# Mutating a nanobody against a YdhG-like domain-containing protein

The target, a YdhG-like domain-containing protein: MADSRTNAENTAATDAEAQTFTEEERAAMRERAKEQRRSRRASKADGERDVLEKIAEMDEPDRSMAERIHAIIKESAPDLTPRTWYGMPAYAKNGSVVCFFQSAGKFKTRYATLGFNDSANLDDGTMWPTAYALKELTPADEERIRELVKKAVS

The starting nanobody, numbered sequentially rather than by an antibody scheme: QVQLVESGGGVVQAGGSLRLSCAASGSGYKILAMAWYRQAPGNVRRLVAAILIGLNTRNYEDSVRGRFTISRDNAENTVSLQMNSLKPEDTAIYYCNVNSRNRETGPERESWGQGTQVTVSS

Computed backbone of the complex, before any changes:
Amino acid sequence: MADSRTNAENTAATDAEAQTFTEEERAAMRERAKEQRRSRRASKADGERDVLEKIAEMDEPDRSMAERIHAIIKESAPDLTPRTWYGMPAYAKNGSVVCFFQSAGKFKTRYATLGFNDSANLDDGTMWPTAYALKELTPADEERIRELVKKAVS
Amino acid sequence: QVQLVESGGGVVQAGGSLRLSCAASGSGYKILAMAWYRQAPGNVRRLVAAILIGLNTRNYEDSVRGRFTISRDNAENTVSLQMNSLKPEDTAIYYCNVNSRNRETGPERESWGQGTQVTVSS
């Protein structure tokens, strides 16, 4: 029975030490947490501003589609952080881009693309789509995108 | 980890040309995108050109479109930027950027070169 007492004491001592922080220490921890939340909100707002600037640079129909998709993602997956990614609107979780909008005009392609990276939880059996061609957005397309985005972050 | 080495910067007169090159080294990674960014004094780093490998598409900042060409050599894991009709406004430190993923375990990661100076004199 070597060291089982030591392991239990170490675990209990660590838990007890965490639970016996003074009120001054707990107040400082609360203030640090508040500062971290404010910093994350400011960074998210900066990323959204950058994305909206890129969307504003697009020609139609890309701009209207990107605006709608941005709104859908903001509503359906509010924990995603907007950021620009290789000149595109993109939406990240824990620093990894989950999805992005590639404009047809900027990239000189036949259609815009809503793309999903490996961090998107879209697995469905042994085969599933990871990119969607967009020429316009109908109400049915918007509902499909809402469901895709909710699944991607689930 | 992917390591990046840029070369080809220098001083050139307006209207001239330069070719930047960036070699990516390392193993066990899948490259998803390769790009060039630049940073002029007092400004933030901004995208110049990118290749998205999976979609096989390219993006260019409007001010360089038609003058700069980004290209990739898969065999050497090298991305290049051909810069023609250079203007004094193109003066900046140019940074190579690679987005990659460890094929077995990792999330996406961006890697940056140390930068190469391009100076366009009038």
């Amino acid at each position: 029975m070597a060291d089982s007492r030591t392991n239990a004491e170490n675990t209990a001592a660590t838990d007890a030490e965490a639970q016996t922080f003074t009120e001054e220490e707990r107040a400082a921890m609360r203030e640090r947490a508040k500062e971290q939340r404010r910093s994350r909100r400011a960074s998210k707002a900066d990323g959204e501003r950058d994305v909206l600037e890129k969307i504003a640079e697009m020609d139609e129909p890309d701009r209207s589609m990107a605006e709608r998709i941005h709104a859908i993602i903001k509503e359906s997956a509010p924990d995603l952080t907007p950021r620009t990614w290789y000149g595109m609107p993109a939406y990240a979780k824990n620093g990894s881009v989950v999805c992005f909008f590639q404009s047809a005009g900027k990239f000189k392609t036949r259609y815009a693309t809503l793309g999903f990276n490996d961090s998107a939880n879209l697995d469905d059996g042994t085969m599933w789509p990871t990119a969607y061609a967009l020429k316009e957005l109908t109400p049915a397309d918007e509902e499909r995108i809402r469901e895709l985005v909710k699944k991607a972050v689930s | 980890q992917v390591q990046l080495v840029e070369s080809g910067g220098g001083v050139v007169q307006a209207g001239g040309s330069l070719r930047l090159s960036c070699a990516a080294s390392g193993s066990g990674y899948k490259i998803l995108a390769m790009a060039w960014y630049r940073q002029a004094p007092g400004n933030v780093r901004r995208l110049v050109a990118a290749i998205l490998i999976g979609l096989n598409t390219r993006n260019y900042e409007d001010s360089v479109r038609g003058r700069f060409t980004i290209s990739r050599d898969n065999a050497e894991n090298t991305v290049s930027l051909q810069m023609n009709s250079l203007k004094p406004e193109d003066t900046a430190i140019y940074y190579c950027n690679v987005n990659s993923r460890n094929r077995e375990t990792g999330p996406e990661r961006e890697s940056w070169g140390q930068g190469t100076q391009v100076t366009v004199s009038s």

Binding was never measured; every structure and outcome here is a computed prediction.

## 1. L55V and N59L

Think of L55V with N59L as a large downgrade to predicted binding. In the binder's CDR2, V55 still touches target F100. L59 adds nonpolar contacts but cannot make the hydrogen bond that N59 formed with the backbone of target Y86. The pose shifts, and binder T57 loses target Q102. Either mutation could be responsible, and the starting design remains the baseline.

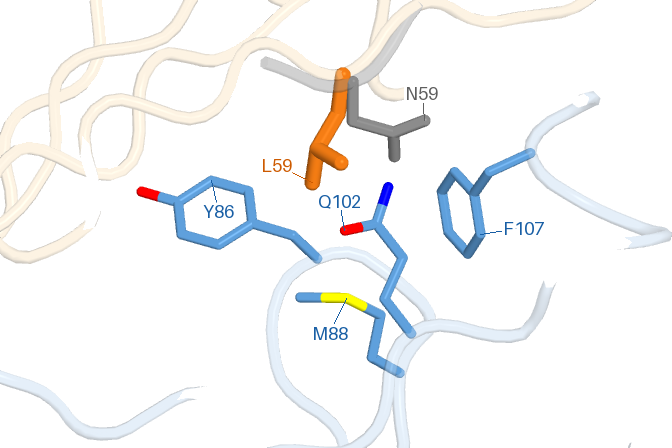
N59L near target Y86, M88 and F107, with the old binder laid onto the new pose (old side chain gray, new orange, target residues blue). Only one of the repeated predictions is pictured each time, with dashes for its possible hydrogen bonds; a bond that most other predictions lack is treated as absent in the text.

## 2. N59I

The way I see it, N59I is a heavy loss for predicted binding. No reliable pose emerges. Asparagine both bonded to the backbone of target Y86 and leaned against target F107. Isoleucine is similar in size but branched and nonpolar, which suggests that this site needs the amide. The baseline stands.

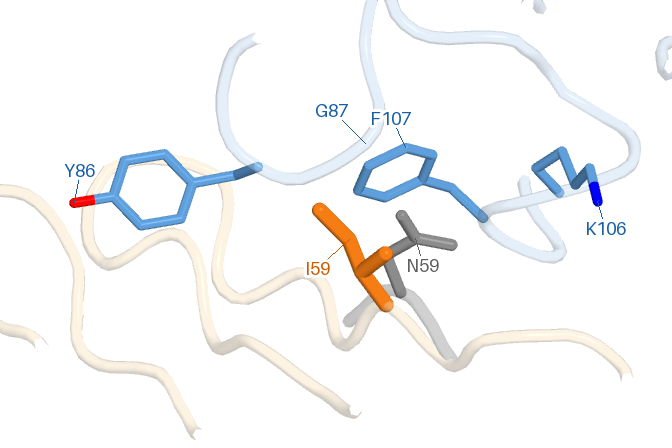
N59I laid onto the earlier pose, near target Y86, K106 and F107.

## 3. L52I, T57S and R101W

The sequence containing L52I, T57S and R101W is predicted to bind more tightly. In CDR2, I52 keeps leucine's hydrophobic contacts with target Y86, M88 and F107, while S57 preserves the hydrogen bond to target Q102 and now touches F107. In CDR3, W101 rests against target D118 without arginine's salt bridge. As the pose shifts, binder K30 pairs with D118 instead, and binder L32 reaches target W85. No single mutation can be credited, and all three enter the baseline.

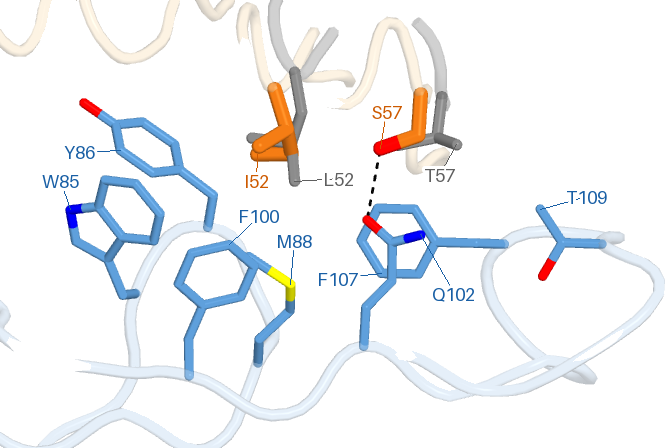
L52I and T57S among target Y86, M88, Q102 and F107.

## 4. L32F and R58A

L32F with R58A: a much worse binder, as modelled. In CDR1, F32 retains leucine's contact with target W85 and adds N117, while binder position 58 only grazes target F107 before and after. The pose shifts, separating binder K30 from target D118 and binder I52 from F107. The larger ring may be the cause, but it is not tested alone. Neither mutation is kept.

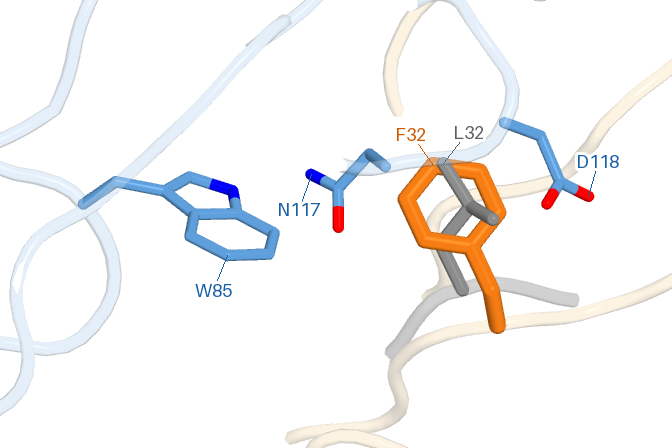
L32F near target W85, N117 and D118, with the old binder laid onto the new pose.

## 5. N99A

Think of N99A as an upgrade to predicted binding. In CDR3, asparagine lay against target W85 and Y86. Alanine stays on Y86 and hydrogen-bonds to it through its own backbone, while binder E108 gains a hydrogen bond and close contact with W85. The smaller side chain probably makes room for that glutamate. N99A joins the baseline.

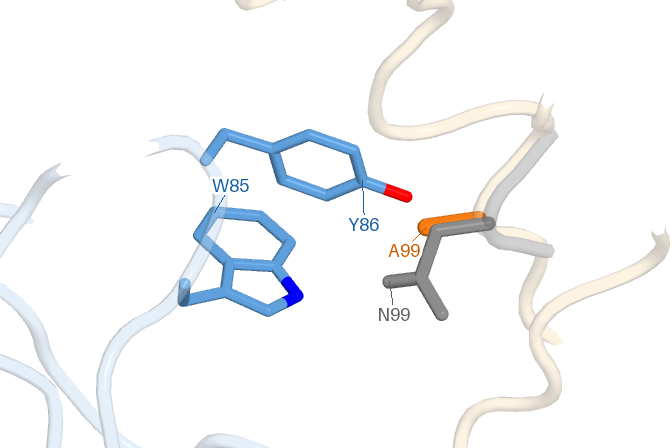
N99A beside target W85 and Y86.

## 6. A99S and E108Q

The way I see it, A99S with E108Q is a loss for predicted binding. Binder S99 still hydrogen-bonds to target Y86, but the pose shifts. Binder E108 formed hydrogen bonds with target W85, S96 and V97, whereas Q108 merely touches W85 and Y86. Losing that network is a plausible cause, though either mutation might disturb it. The baseline is unchanged.

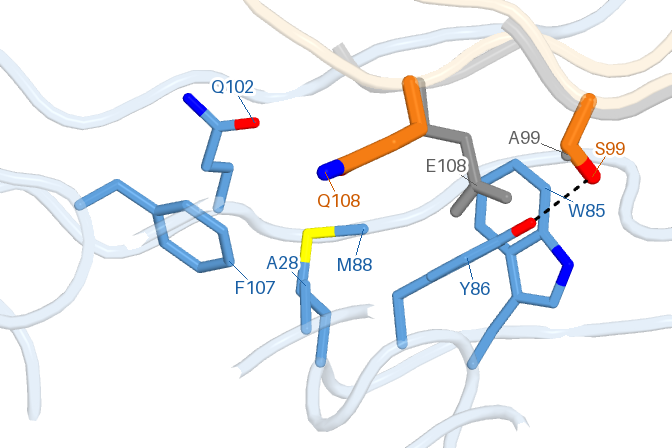
E108Q and A99S near target W85 and Y86, with the old binder laid onto the new pose.

## 7. Y29E, I53V and E104R

The sequence containing Y29E, I53V and E104R is expected to bind about as tightly as the baseline. These positions, one in each CDR, make no lasting target contact before or after. Binder I52 and S57 pick up aromatic neighbours and binder E108 loses some contact with target V97, to little net effect. The mutations are set aside.

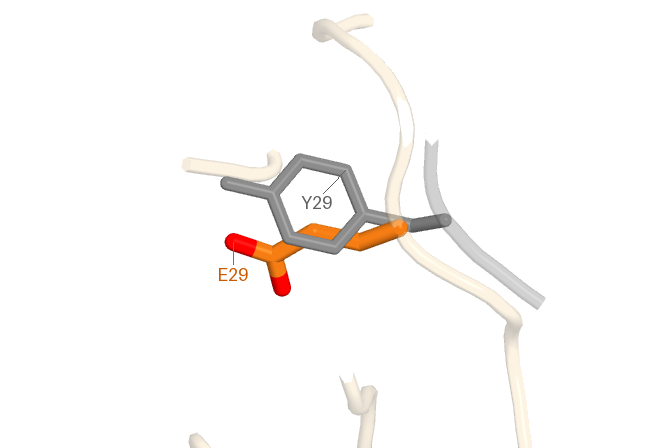
Y29E, with no target residue close enough to draw.

## 8. L32K, I52A and N59S

L32K, I52A and N59S together: a far worse binder in the prediction, with no dependable pose. Lysine brings charge to a position that touched target W85. Alanine removes most of the side chain that met target Y86, M88 and F107, and serine may be too short to reach Y86's backbone. Their shares cannot be separated, and none is retained.

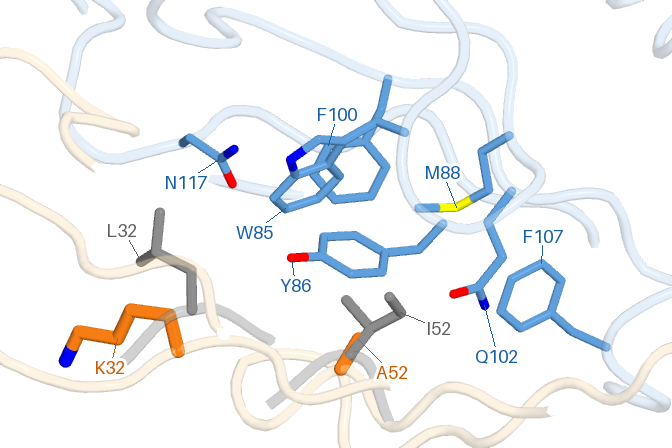
L32K and I52A laid onto the earlier pose, near target W85, Y86, M88 and F107.

## 9. E104R

Think of E104R as neutral for predicted binding. Neither side chain steadily engages the target from this CDR3 position, which probably explains why even a charge reversal is tolerated. The baseline keeps E104.

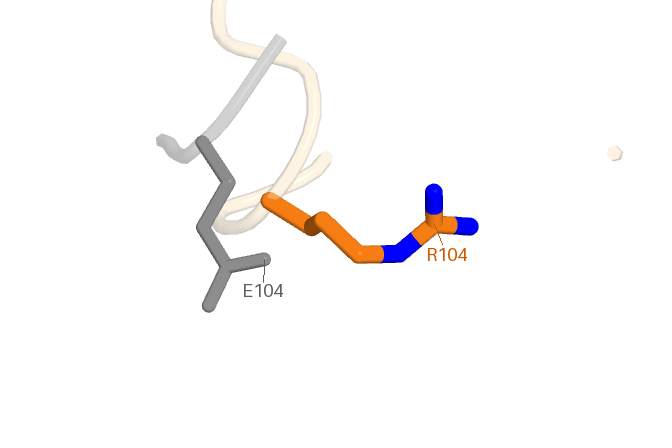
E104R, with no target residue within drawing range.

## 10. A35F and S57G

The way I see it, A35F with S57G is a major loss for predicted binding. Binder A35, in CDR1, sat against target Y86, but F35 meets target Q36 in a different pose. Binder G57 lacks serine's hydroxyl and loses the bond to target Q102. Both mutations are discarded.

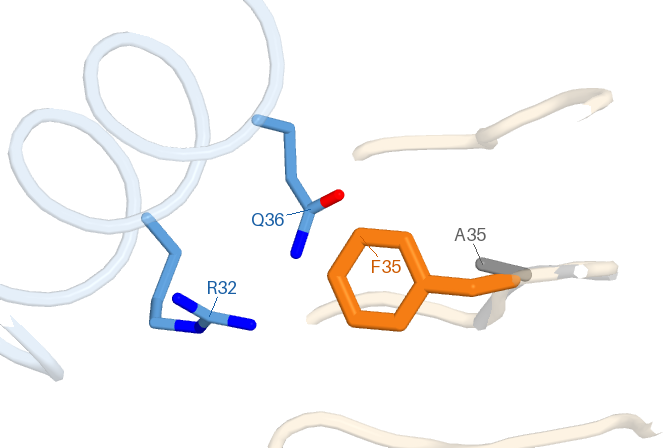
A35F near target R32 and Q36, with the old binder laid onto the new pose.

## 11. Y29E

The sequence containing only Y29E is predicted to bind with essentially unchanged tightness. Neither residue has a steady target partner. Binder I52 gains target W85 and F100, and binder S57 gains F107, while binder E108 loses packing against target V97 and binder E110 its salt bridge to target R83. These changes may cancel, and the baseline stays.

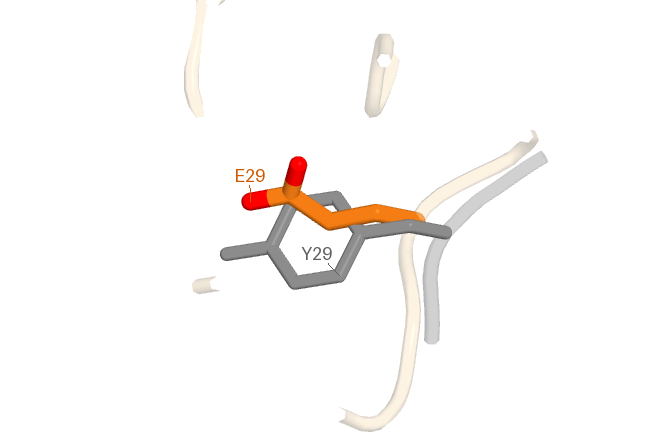
Y29E, with no target residue near enough to show.

## 12. A35F

A35F alone: a much worse binder, as computed. The nanobody again adopts a different pose, with position 35 leaving target Y86 for Q36, so the damage does not require S57G. Alanine's methyl group probably leaves space for the target's tyrosine that a phenyl ring would fill. The baseline keeps A35.

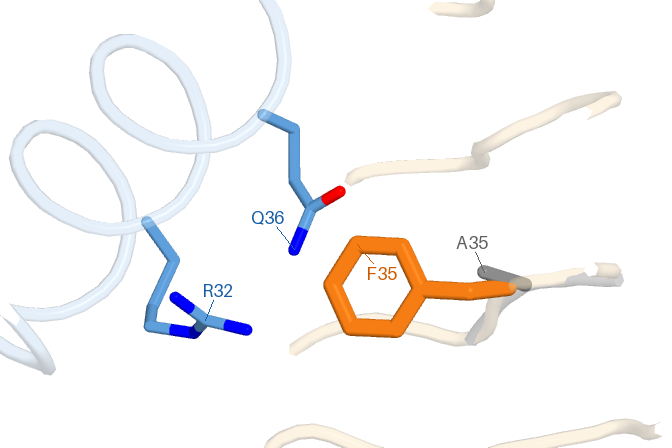
A35F beside target R32 and Q36, with the old binder laid onto the new pose.

## 13. I52V

Think of I52V as a steep downgrade to predicted binding. Isoleucine spanned target Y86, M88 and F107; in the shifted pose, valine lies against target M29, R32 and A33. Since leucine also reached the original cluster, valine seems one carbon too small to hold it. I52 remains.

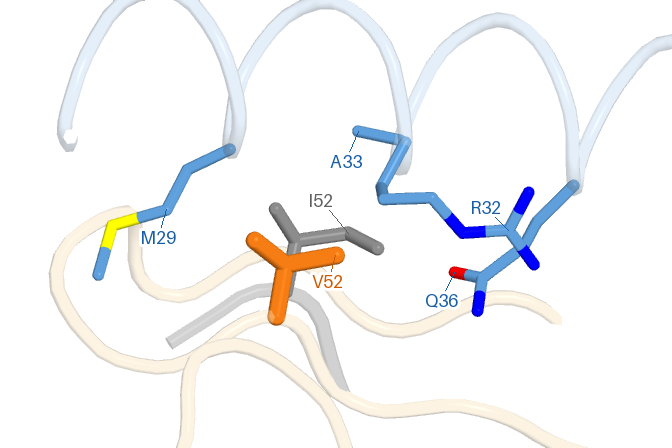
I52V near target M29, R32 and A33, with the old binder laid onto the new pose.

## 14. L32F, A50E and W101R

The way I see it, L32F, A50E and W101R amount to a large loss for predicted binding. Binder positions 32, 50 and 101 leave target W85, Y86 and D118, respectively. In a different pose, F32 meets target F21, E25 and M29, while E50 and R101 form salt bridges with target R32 and E25. A charged glutamate may fit poorly beside Y86, though its effect is not isolated. The baseline holds.

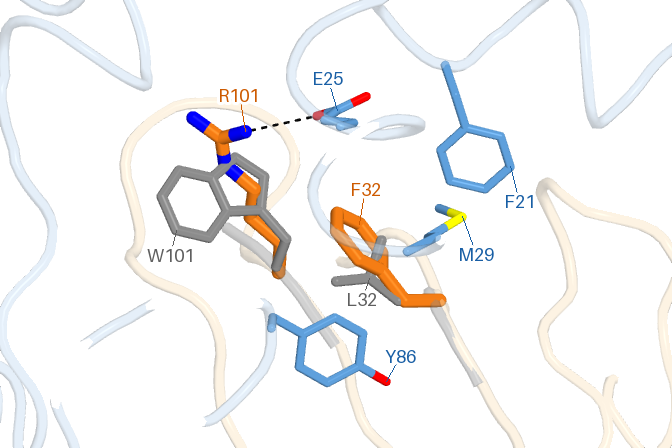
L32F and W101R near target F21, E25 and M29, with the old binder laid onto the new pose.

## 15. Y29E and G54S

The sequence containing Y29E and G54S is predicted to bind more tightly. Binder E29 remains without a steady partner, and S54 just brushes target F100, which glycine did not. The other contact changes match those of Y29E alone, which was neutral, so G54S appears to make the difference, at least alongside E29. The contacts do not explain why; serine might restrain the CDR2 loop. Both mutations enter the baseline.

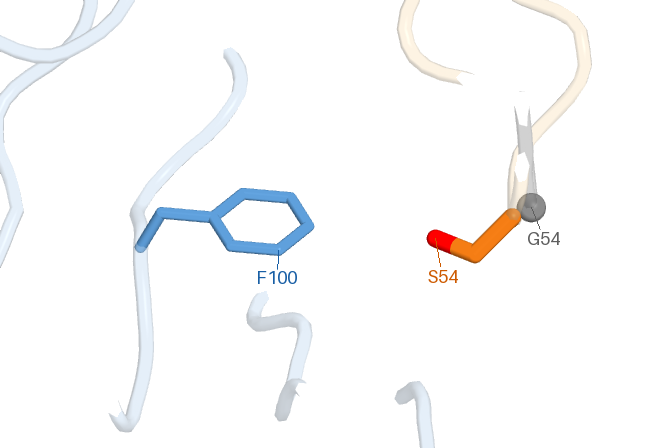
G54S beside target F100.

## 16. A33R, I52P and S54L

A33R, I52P and S54L together: a far worse predicted binder, with no credible pose. Arginine puts bulk and charge where binder A33 met target W85 and Y86. Proline constrains the backbone and replaces an isoleucine touching five target residues, while leucine enlarges the side chain near target F100. Any could contribute, and none is kept.

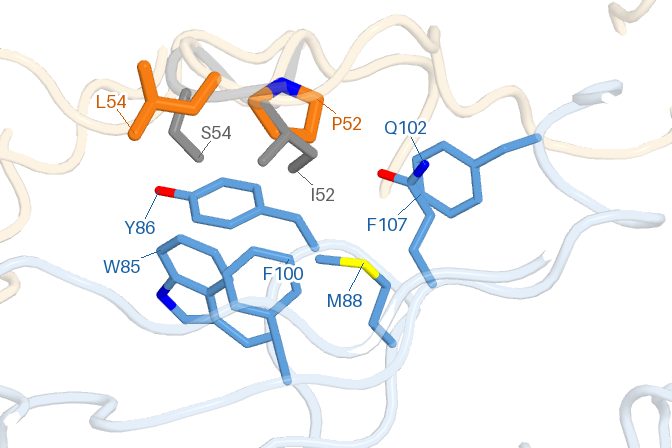
I52P and S54L laid onto the earlier pose, near target W85, Y86, F100 and F107.

## What the target favors

Candidate 15 is the best overall, carrying Y29E, L52I, G54S, T57S, N99A and R101W. It is predicted to bind far better than the starting design, with a confidently modelled interface.

Its sequence: QVQLVESGGGVVQAGGSLRLSCAASGSGEKILAMAWYRQAPGNVRRLVAAIIISLNSRNYEDSVRGRFTISRDNAENTVSLQMNSLKPEDTAIYYCNVASWNRETGPERESWGQGTQVTVSS

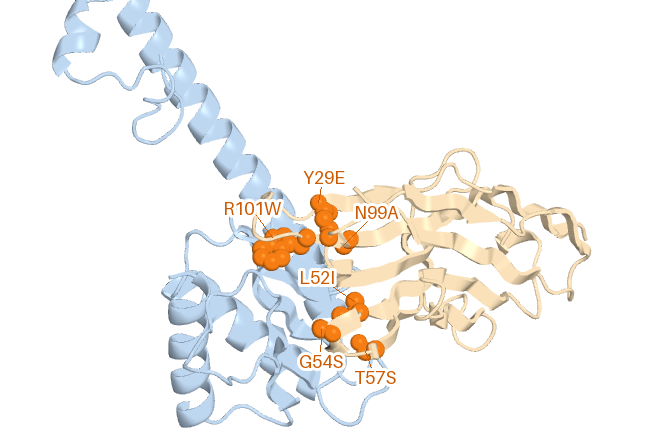
The final complex, target pale blue and binder pale orange, with side chains that differ from the start as orange spheres.

The predictions favor a close fit around target W85 and Y86. Binder A33, A35, A50 and A99 line Y86 with small side chains, joined by framework L47 and a hydrogen bond from N97. Binder position 52 needs a hydrophobic side chain the size of isoleucine or leucine to reach target Y86, M88 and F107. Binder L32 and L55 cover target W85 and F100.

Polar contacts surround this core. The favored design has binder N59 bonding to target Y86's backbone, S57 to target Q102, and E108 to target W85, S96 and V97. Binder K30 and D62 pair with target D118 and K106, and binder W101 rests on D118 and S119. Serine is preferred to glycine at binder position 54, while positions 29 and 104 tolerate changes in charge.

The predictions argue against bulk at binder position 35, a smaller side chain at 52, and a nonpolar replacement for N59. New contacts, even salt bridges, do not compensate when the binder leaves the target's aromatic patch.